# Substitutions in a nanobody against interleukin-36 gamma

The starting design is a 112-residue nanobody that meets a patch of strands and loops on interleukin-36 gamma, an inflammatory cytokine.

Target: MLHFRANPDHSKTLQAAHPEVGIISDLNQQVWALQNETLVAVPQSGNAVPVKVAVFPCQHREALEQGKGDPIYMGIDRQEICLSCEDAGKPTLQLKKQNLRDLYDNREPVKSFLFYHSRPGGTSTFESAAFPGWFIASSQKSEPLCLTSELGTTYNTAFNFEIKT

Starting nanobody: EVQLVESGGGLVQAGGSLRLSCVASGIGARIYGAAWYRQPPGNERDWVATIFRGITSYADSVKGRFTVSRDNAKNTLYLQMNSLEPEDTATYYCWDLDRDIWGQGTLVTVSS

The two are predicted to dock like this:
């Protein structure tokens, strides 16, 4: 069922969507970056290069848990590399070969690549859809990003997403 | 400081082959995740191929014809280009994903 409308999105046509692209940082002034092919949170200094993260929404919210924020897929901008949550003895954040647009175009949610993006208080959290209660986290020690179920401890799960496109 | 230098470009007839090289040099120079891009005359840079953790990926326009590889001992990224077409004419750049740095480019011209 369609309803519209004025003109910026009439729009009428379902155009090929473009991902939102941006830089992510935690509240301890660490930015997401690639170092030695690993996604890390490190202090932004003269030699740290923030990684650009591309985000697509999942088109199938009706098949997903409600009240958890916006379902999204996250990848490395302009690359076929996406963030995934896998069971490696425990819920583990990984980078996997995956075309981000293919996830967007999939007829069903691909939960291992899906995160619920919520913005409580204006900062972002990213909860794994495959592992409810587990969030993308950084430590204060300039370490690889991980998943945690322990909120409000040594791990930080609140981030700023600064759009660059 | 780390620098990327591409080489191996040149003039080749359609159907021919070329092998491009990208050498990383400088203190701490090691190629990790890396990609090849190309810029056709008068156009934007287009993604060609990526190698990341030993896994390769390719743009549809080059699948089956181009192969990206990495030699860690020589600190060199390669692009083997086979069955070249005039549409492959471009300046080819290597890009280091970690450092977000580019080489100067090497020109490939494919004549019919």
């Amino acid at each position: 069922m369609l309803h519209f409308r004025a003109n910026p999105d009439h729009s009428k046509t379902l155009q090929a969507a473009h991902p939102e692209v941006g830089i992510i940082s935690d509240l301890n002034q660490q930015v997401w970056a690639l170092q030695n092919e690993t996604l890390v949170a490190v202090p932004q200094s003269g030699n740290a290069v923030p990684v650009k993260v591309a985000v697509f929404p999942c088109q199938h919210r009706e098949a997903l848990e409600q009240g958890k924020g916006d379902p999204i897929y996250m990848g490395i901008d302009r690359q076929e590399i996406c963030l995934s949550c896998e069971d490696a003895g425990k819920p583990t954040l990984q980078l996997k070969k995956q075309n981000l647009r293919d996830l967007y175009d999939n007829r069903e949610p691909v939960k291992s690549f899906l995160f619920y993006h919520s913005r409580p208080g204006g900062t972002s959290t990213f909860e794994s859809a495959a592992f409810p209660g587990w969030f993308i986290a950084s430590s204060q020690k300039s370490e690889p990003l991980c998943l945690t179920s322990e909120l409000g401890t040594t791990y930080n799960t609140a981030f700023n997403f600064e759009i660059k496109t | 400081e780390v620098q990327l230098v591409e080489s191996g470009g040149g003039l080749v007839q359609a159907g021919g082959s070329l092998r491009l090289s990208c050498v990383a040099s400088g203190i701490g120079a090691r190629i990790y995740g890396a990609a090849w891009y190309r810029q056709p005359p008068g156009n934007e840079r287009d993604w060609v191929a990526t190698i990341f953790r030993g896994i390769t990926s390719y743009a549809d326009s080059v699948k089956g014809r181009f192969t990206v590889s990495r030699d860690n001992a020589k600190n060199t990224l390669y692009l083997q280009m086979n069955s070249l077409e005039p549409e492959d004419t471009a300046t080819y750049y290597c890009w280091d994903l970690d450092r977000d740095i580019w080489g100067q480019g090497t020109l490939v011209t494919v004549s019919s």

Numbering runs sequentially along each chain rather than following an antibody scheme. The nanobody's CDR1 lies against the target's N36 and E37, and CDR2 reaches from E37 across I81 and L95 to K97. CDR3 meets the target's L34 through N36, V49 and Q79. From the framework, Y37 hydrogen-bonds to the target's Q79, and R70 forms a salt bridge with E37.

All structures and changes in binding described here are predictions, not measurements. Each step makes substitutions in the nanobody's parent sequence, the leading design at that point.

## Step 1: R53K and L97M

In CDR2, R53 rests against the target's E37 and hydrogen-bonds with it, while L97 in CDR3 contacts Q79. With both replaced, the design comes out far ahead in the prediction and becomes the parent sequence.

K53 keeps its own backbone bond to E37 but loses the bond to that residue's backbone. M97 reaches L34 and I81 as well as Q79. Flexible methionine may suit those hydrophobic neighbors, though the gain belongs to the pair.

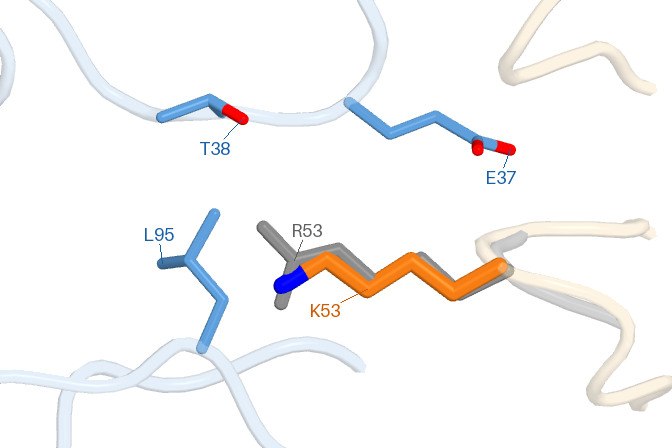
R53K near the target's E37, T38 and L95, with the old side chain gray, the new one orange and target residues blue. Only one of the repeated predictions is pictured each time, with dashes for its possible hydrogen bonds; only those that persist from model to model count as bonds in the text.

## Step 2: F52L

F52 in CDR2 lies against the target's E37, I81 and L95. Leucine here makes the nanobody much less likely to bind, by the model, so the parent stays.

The variant has no reliable placement on the target. In this parent, the smaller side chain may leave too little contact.

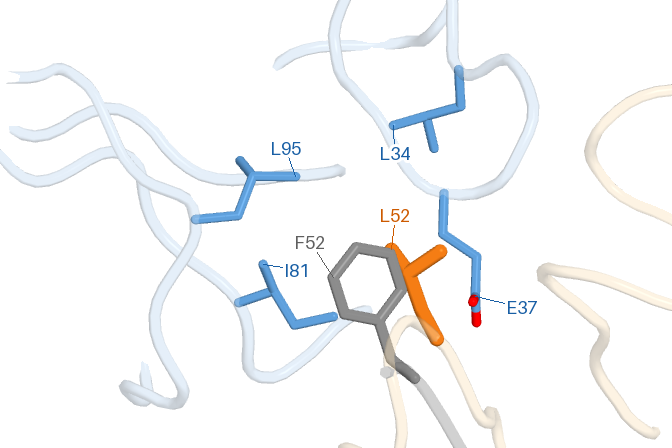
F52L beside the target's L34, E37, I81 and L95.

## Step 3: D98Y

D98 in CDR3 touches the target's L34 and Q35 and hydrogen-bonds to the backbone of N36. Tyrosine is expected to hurt considerably and is dropped.

The binding arrangement becomes uncertain. Plausibly, a bulky ring cannot replace a carboxylate next to that backbone.

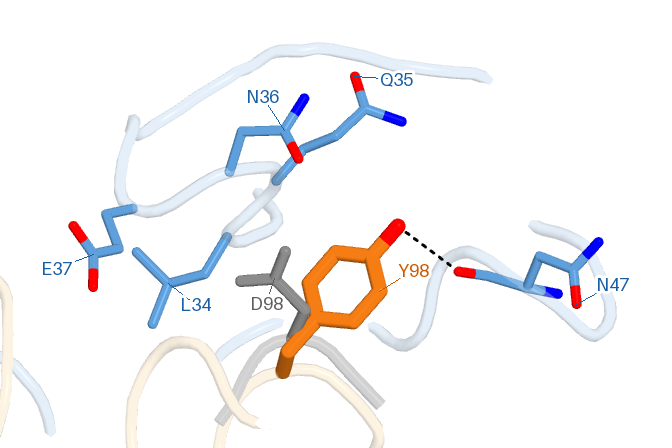
D98Y with the target's L34, Q35, N36, E37 and N47.

## Step 4: Y32F and F52V

Y32 in CDR1 leans on the target's N36 and E37; F52 covers E37, I81 and L95. The double substitution falls far behind in the prediction and is set aside.

No dependable complex emerges. One change removes a hydroxyl and the other shortens a hydrophobic side chain, and either could be responsible.

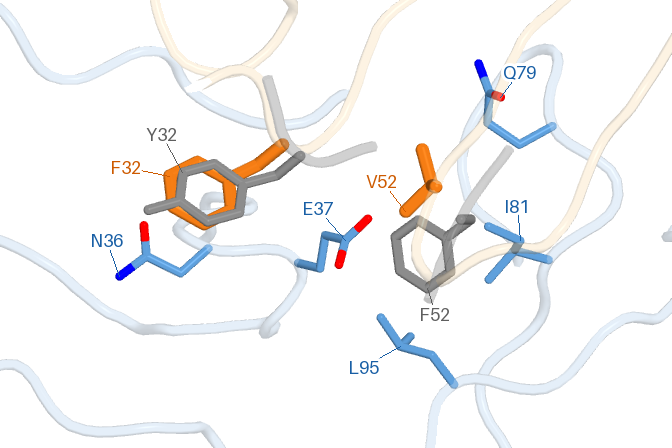
F52V and Y32F with the target's N36, E37, Q79, I81 and L95.

## Step 5: F52Y and I55Y

Tyrosines replace F52, beside the target's I81 and L95, and I55, which contacts K97. The pair is expected to reduce affinity sharply, and neither is kept.

The model cannot place this variant with confidence. Two larger, more polar side chains may crowd CDR2.

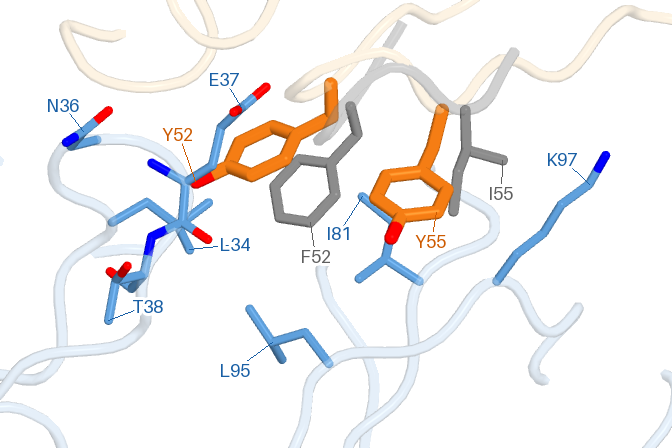
F52Y and I55Y laid onto the parent's pose, near the target's E37, I81, L95 and K97.

## Step 6: F52S and S57A

This step changes F52 along with S57, which only grazes the target's E80 and K97. By the model, the result is far less likely to bind, leaving the parent unchanged.

Its position is unresolved. Serine would offer I81 and L95 little hydrophobic surface, although S57A may also contribute.

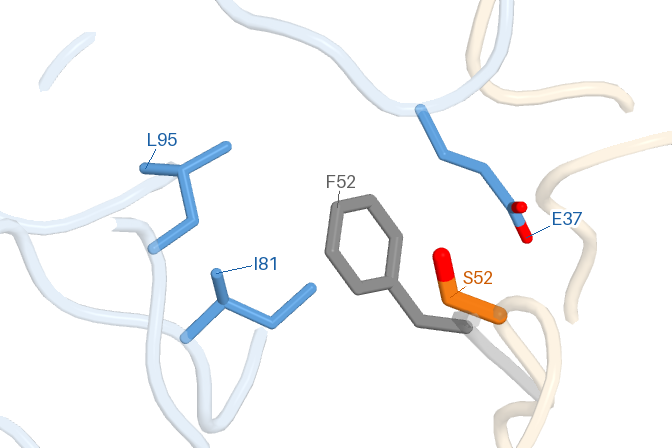
F52S laid onto the parent's pose, beside the target's E37, I81 and L95.

## Step 7: W95S and D98L

In CDR3, W95 sits against the target's Q79, and D98 bonds to the N36 backbone. Replacing them is expected to hurt badly, so both remain.

There is no trustworthy structure to inspect. Losing a large ring and a hydrogen-bond acceptor together could unsettle the loop.

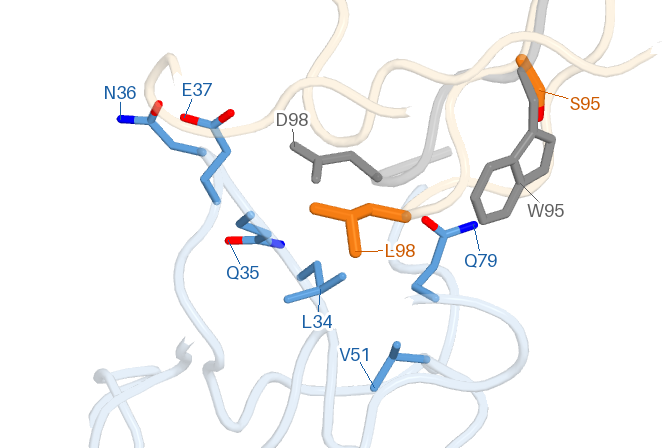
D98L and W95S laid onto the parent's pose, near the target's L34, Q35, N36, E37 and Q79.

## Step 8: K53R and R99N

K53 contacts the target's E37, while R99 in CDR3 just brushes V49. The variant comes out well behind in the prediction and is discarded.

Arginine restores the bond to E37's backbone, and N99 remains peripheral. These contacts do not explain the large drop, but they show that an added hydrogen bond guarantees nothing.

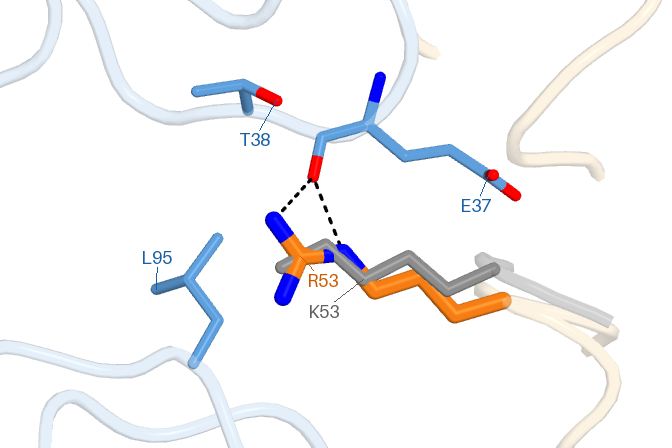
K53R with the target's E37, T38 and L95.

## Step 9: D100P

In this parent, D100 of CDR3 makes only slight contact with the target's V49. Proline is expected to reduce affinity greatly and is not retained.

The placement becomes doubtful. With so little contact to lose, proline's restriction of the loop backbone is a possible cause.

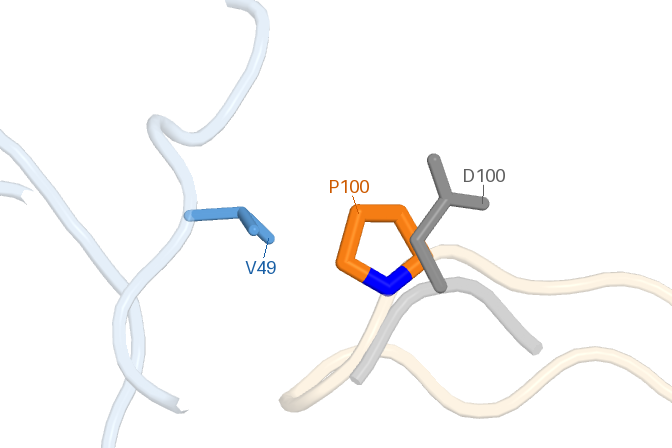
D100P beside the target's V49.

## Step 10: G33N and F52N

G33 in CDR1 hydrogen-bonds through its backbone to the target's E37, which F52 also touches. Two asparagines leave the design much less likely to bind, by the model, and the parent stands.

The complex is poorly defined. A side chain at 33 may not fit, and a polar one at 52 may suit I81 and L95 poorly.

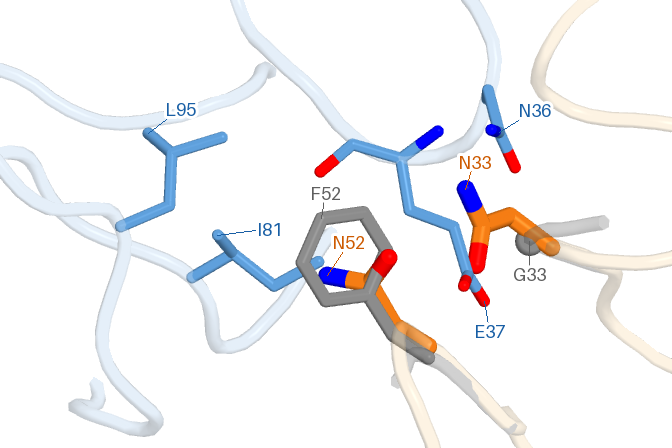
F52N and G33N laid onto the parent's pose, with the target's N36, E37, I81 and L95.

## Step 11: I51T and F52Y

I51 has marginal contact with the target's E37, while its neighbor F52 also reaches I81 and L95. The prediction puts this pair far behind, and it goes no further.

No convincing fit is found. Both substitutions add polarity to CDR2, but their effects cannot be separated.

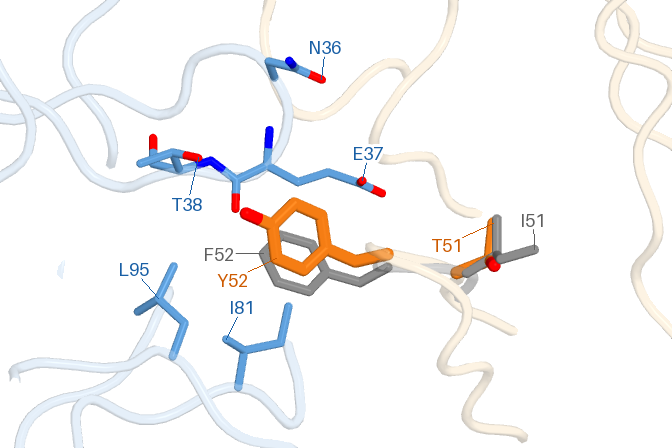
F52Y and I51T laid onto the parent's pose, near the target's E37, I81 and L95.

## Step 12: S57T and D98E

S57 skims the target's E80 and K97, and D98 meets L34, Q35 and the N36 backbone. Together, the substitutions are expected to enhance affinity, and both enter the parent sequence.

T57 now rests against E80 and K97. E98 keeps aspartate's contacts and adds a bond to E37's backbone. Elsewhere, the nanobody's T50 gains contact with Q79, F52 with L34 and I55 with K96, while M97 loses L34 and I81. Slightly larger side chains with the same chemistry may reach the target better.

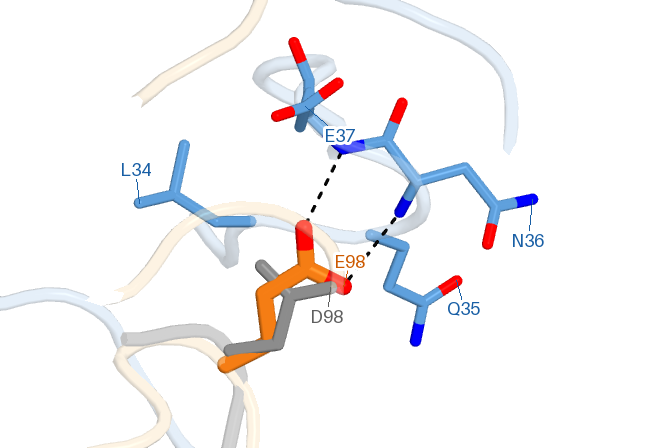
D98E with the target's L34, Q35, N36 and E37.

## Step 13: Y32L and F52Y

Y32 now hydrogen-bonds to the target's N36 and touches E37, and F52 spans L34, E37, I81 and L95. This combination is expected to hurt a great deal and is left out.

L32 cannot bond to N36. Y52 gains a bond to E37's backbone but loses L34, which M97 regains, and G33's bond to E37 disappears. The polar contacts lost may outweigh the one gained.

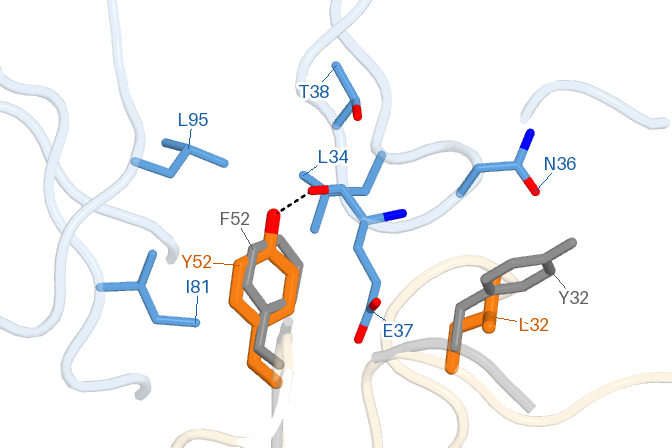
F52Y and Y32L with the target's L34, N36, E37, I81 and L95.

## Step 14: F52L

Leucine again replaces F52, which lies against the target's L34, E37, I81 and L95. The design is far more likely to bind, by the model, and becomes the parent.

L52 keeps all those partners except L95. The nanobody's I55 reaches I81, and W47 gains contact and a hydrogen bond with Q79, although G33 loses its bond to E37. The only difference from step 2 is the presence of T57 and E98. They may secure the interface enough for a smaller side chain to let its neighbors settle closer.

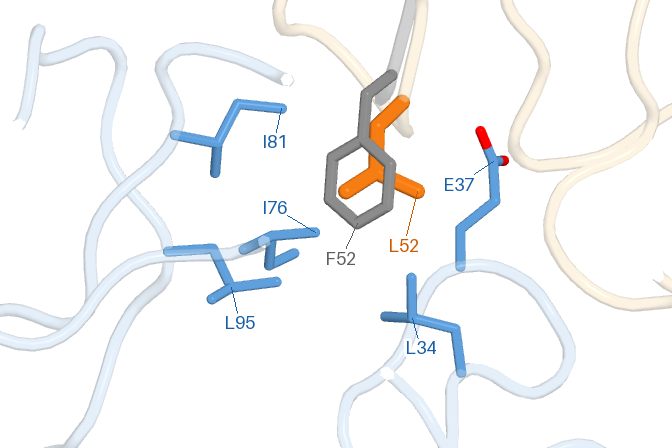
F52L among the target's L34, E37, I76, I81 and L95.

## Step 15: T56E and Y58R

In CDR2, T56 bonds through its backbone to the target's K97, and Y58 lightly touches E80. The variant comes out about level in the prediction, so the parent is retained.

E56 keeps the backbone bond, and R58 stays at the margin. Neither new charge forms a salt bridge, which probably explains the lack of change.

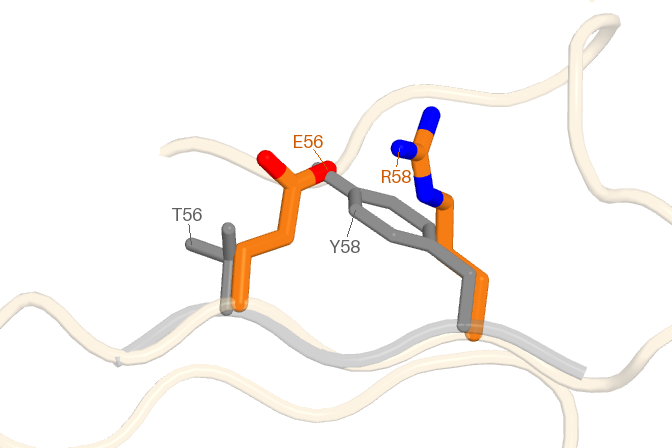
T56E and Y58R, with no target residue close enough to be drawn.

## Step 16: Y32Q

Y32 touches the target's N36 and E37 and hydrogen-bonds to N36. Glutamine is expected to leave affinity about the same and is not adopted.

Q32 has less contact with N36 but preserves that bond and still meets E37, suggesting the ring is dispensable here.

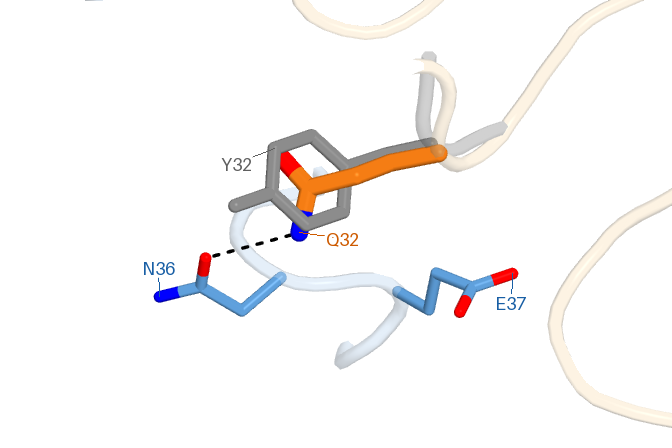
Y32Q beside the target's N36 and E37.

## The final design

The best design is that of step 14, carrying F52L, R53K, S57T, L97M and D98E. It comes out far ahead of the start in the prediction, with a confidently modelled interface.

Final nanobody: EVQLVESGGGLVQAGGSLRLSCVASGIGARIYGAAWYRQPPGNERDWVATILKGITTYADSVKGRFTVSRDNAKNTLYLQMNSLEPEDTATYYCWDMERDIWGQGTLVTVSS

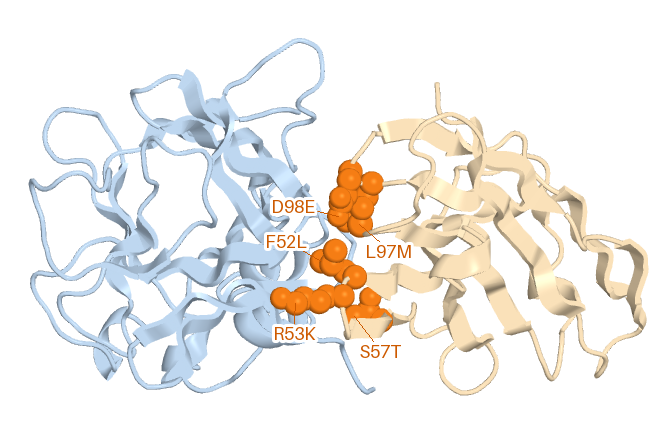
The final complex, with the target pale blue, the nanobody pale orange and the substituted side chains as orange spheres.

## What this target wants

The predictions favor polar contacts around two target sites. At N36 and E37, the nanobody supplies a hydrogen-bonding tyrosine or glutamine at 32, K53's backbone, R70's salt bridge and E98's carboxylate. At Q79, it offers hydrogen bonds from Y37, W47, T50 and T57.

The target's L34, I81 and L95 are covered by the hydrophobic L52, I55 and M97, while I55, T56 and T57 hold K97. Position 52 depends on context: leucine is favored over phenylalanine only once T57 and E98 are present.

The predictions argue against tyrosine at 98 and proline at 100. Polar residues or valine at 52, leucine at 98 and a return to arginine at 53 also fare poorly, though each was tested only alongside another substitution. New charges at 56 and 58 bring no predicted benefit.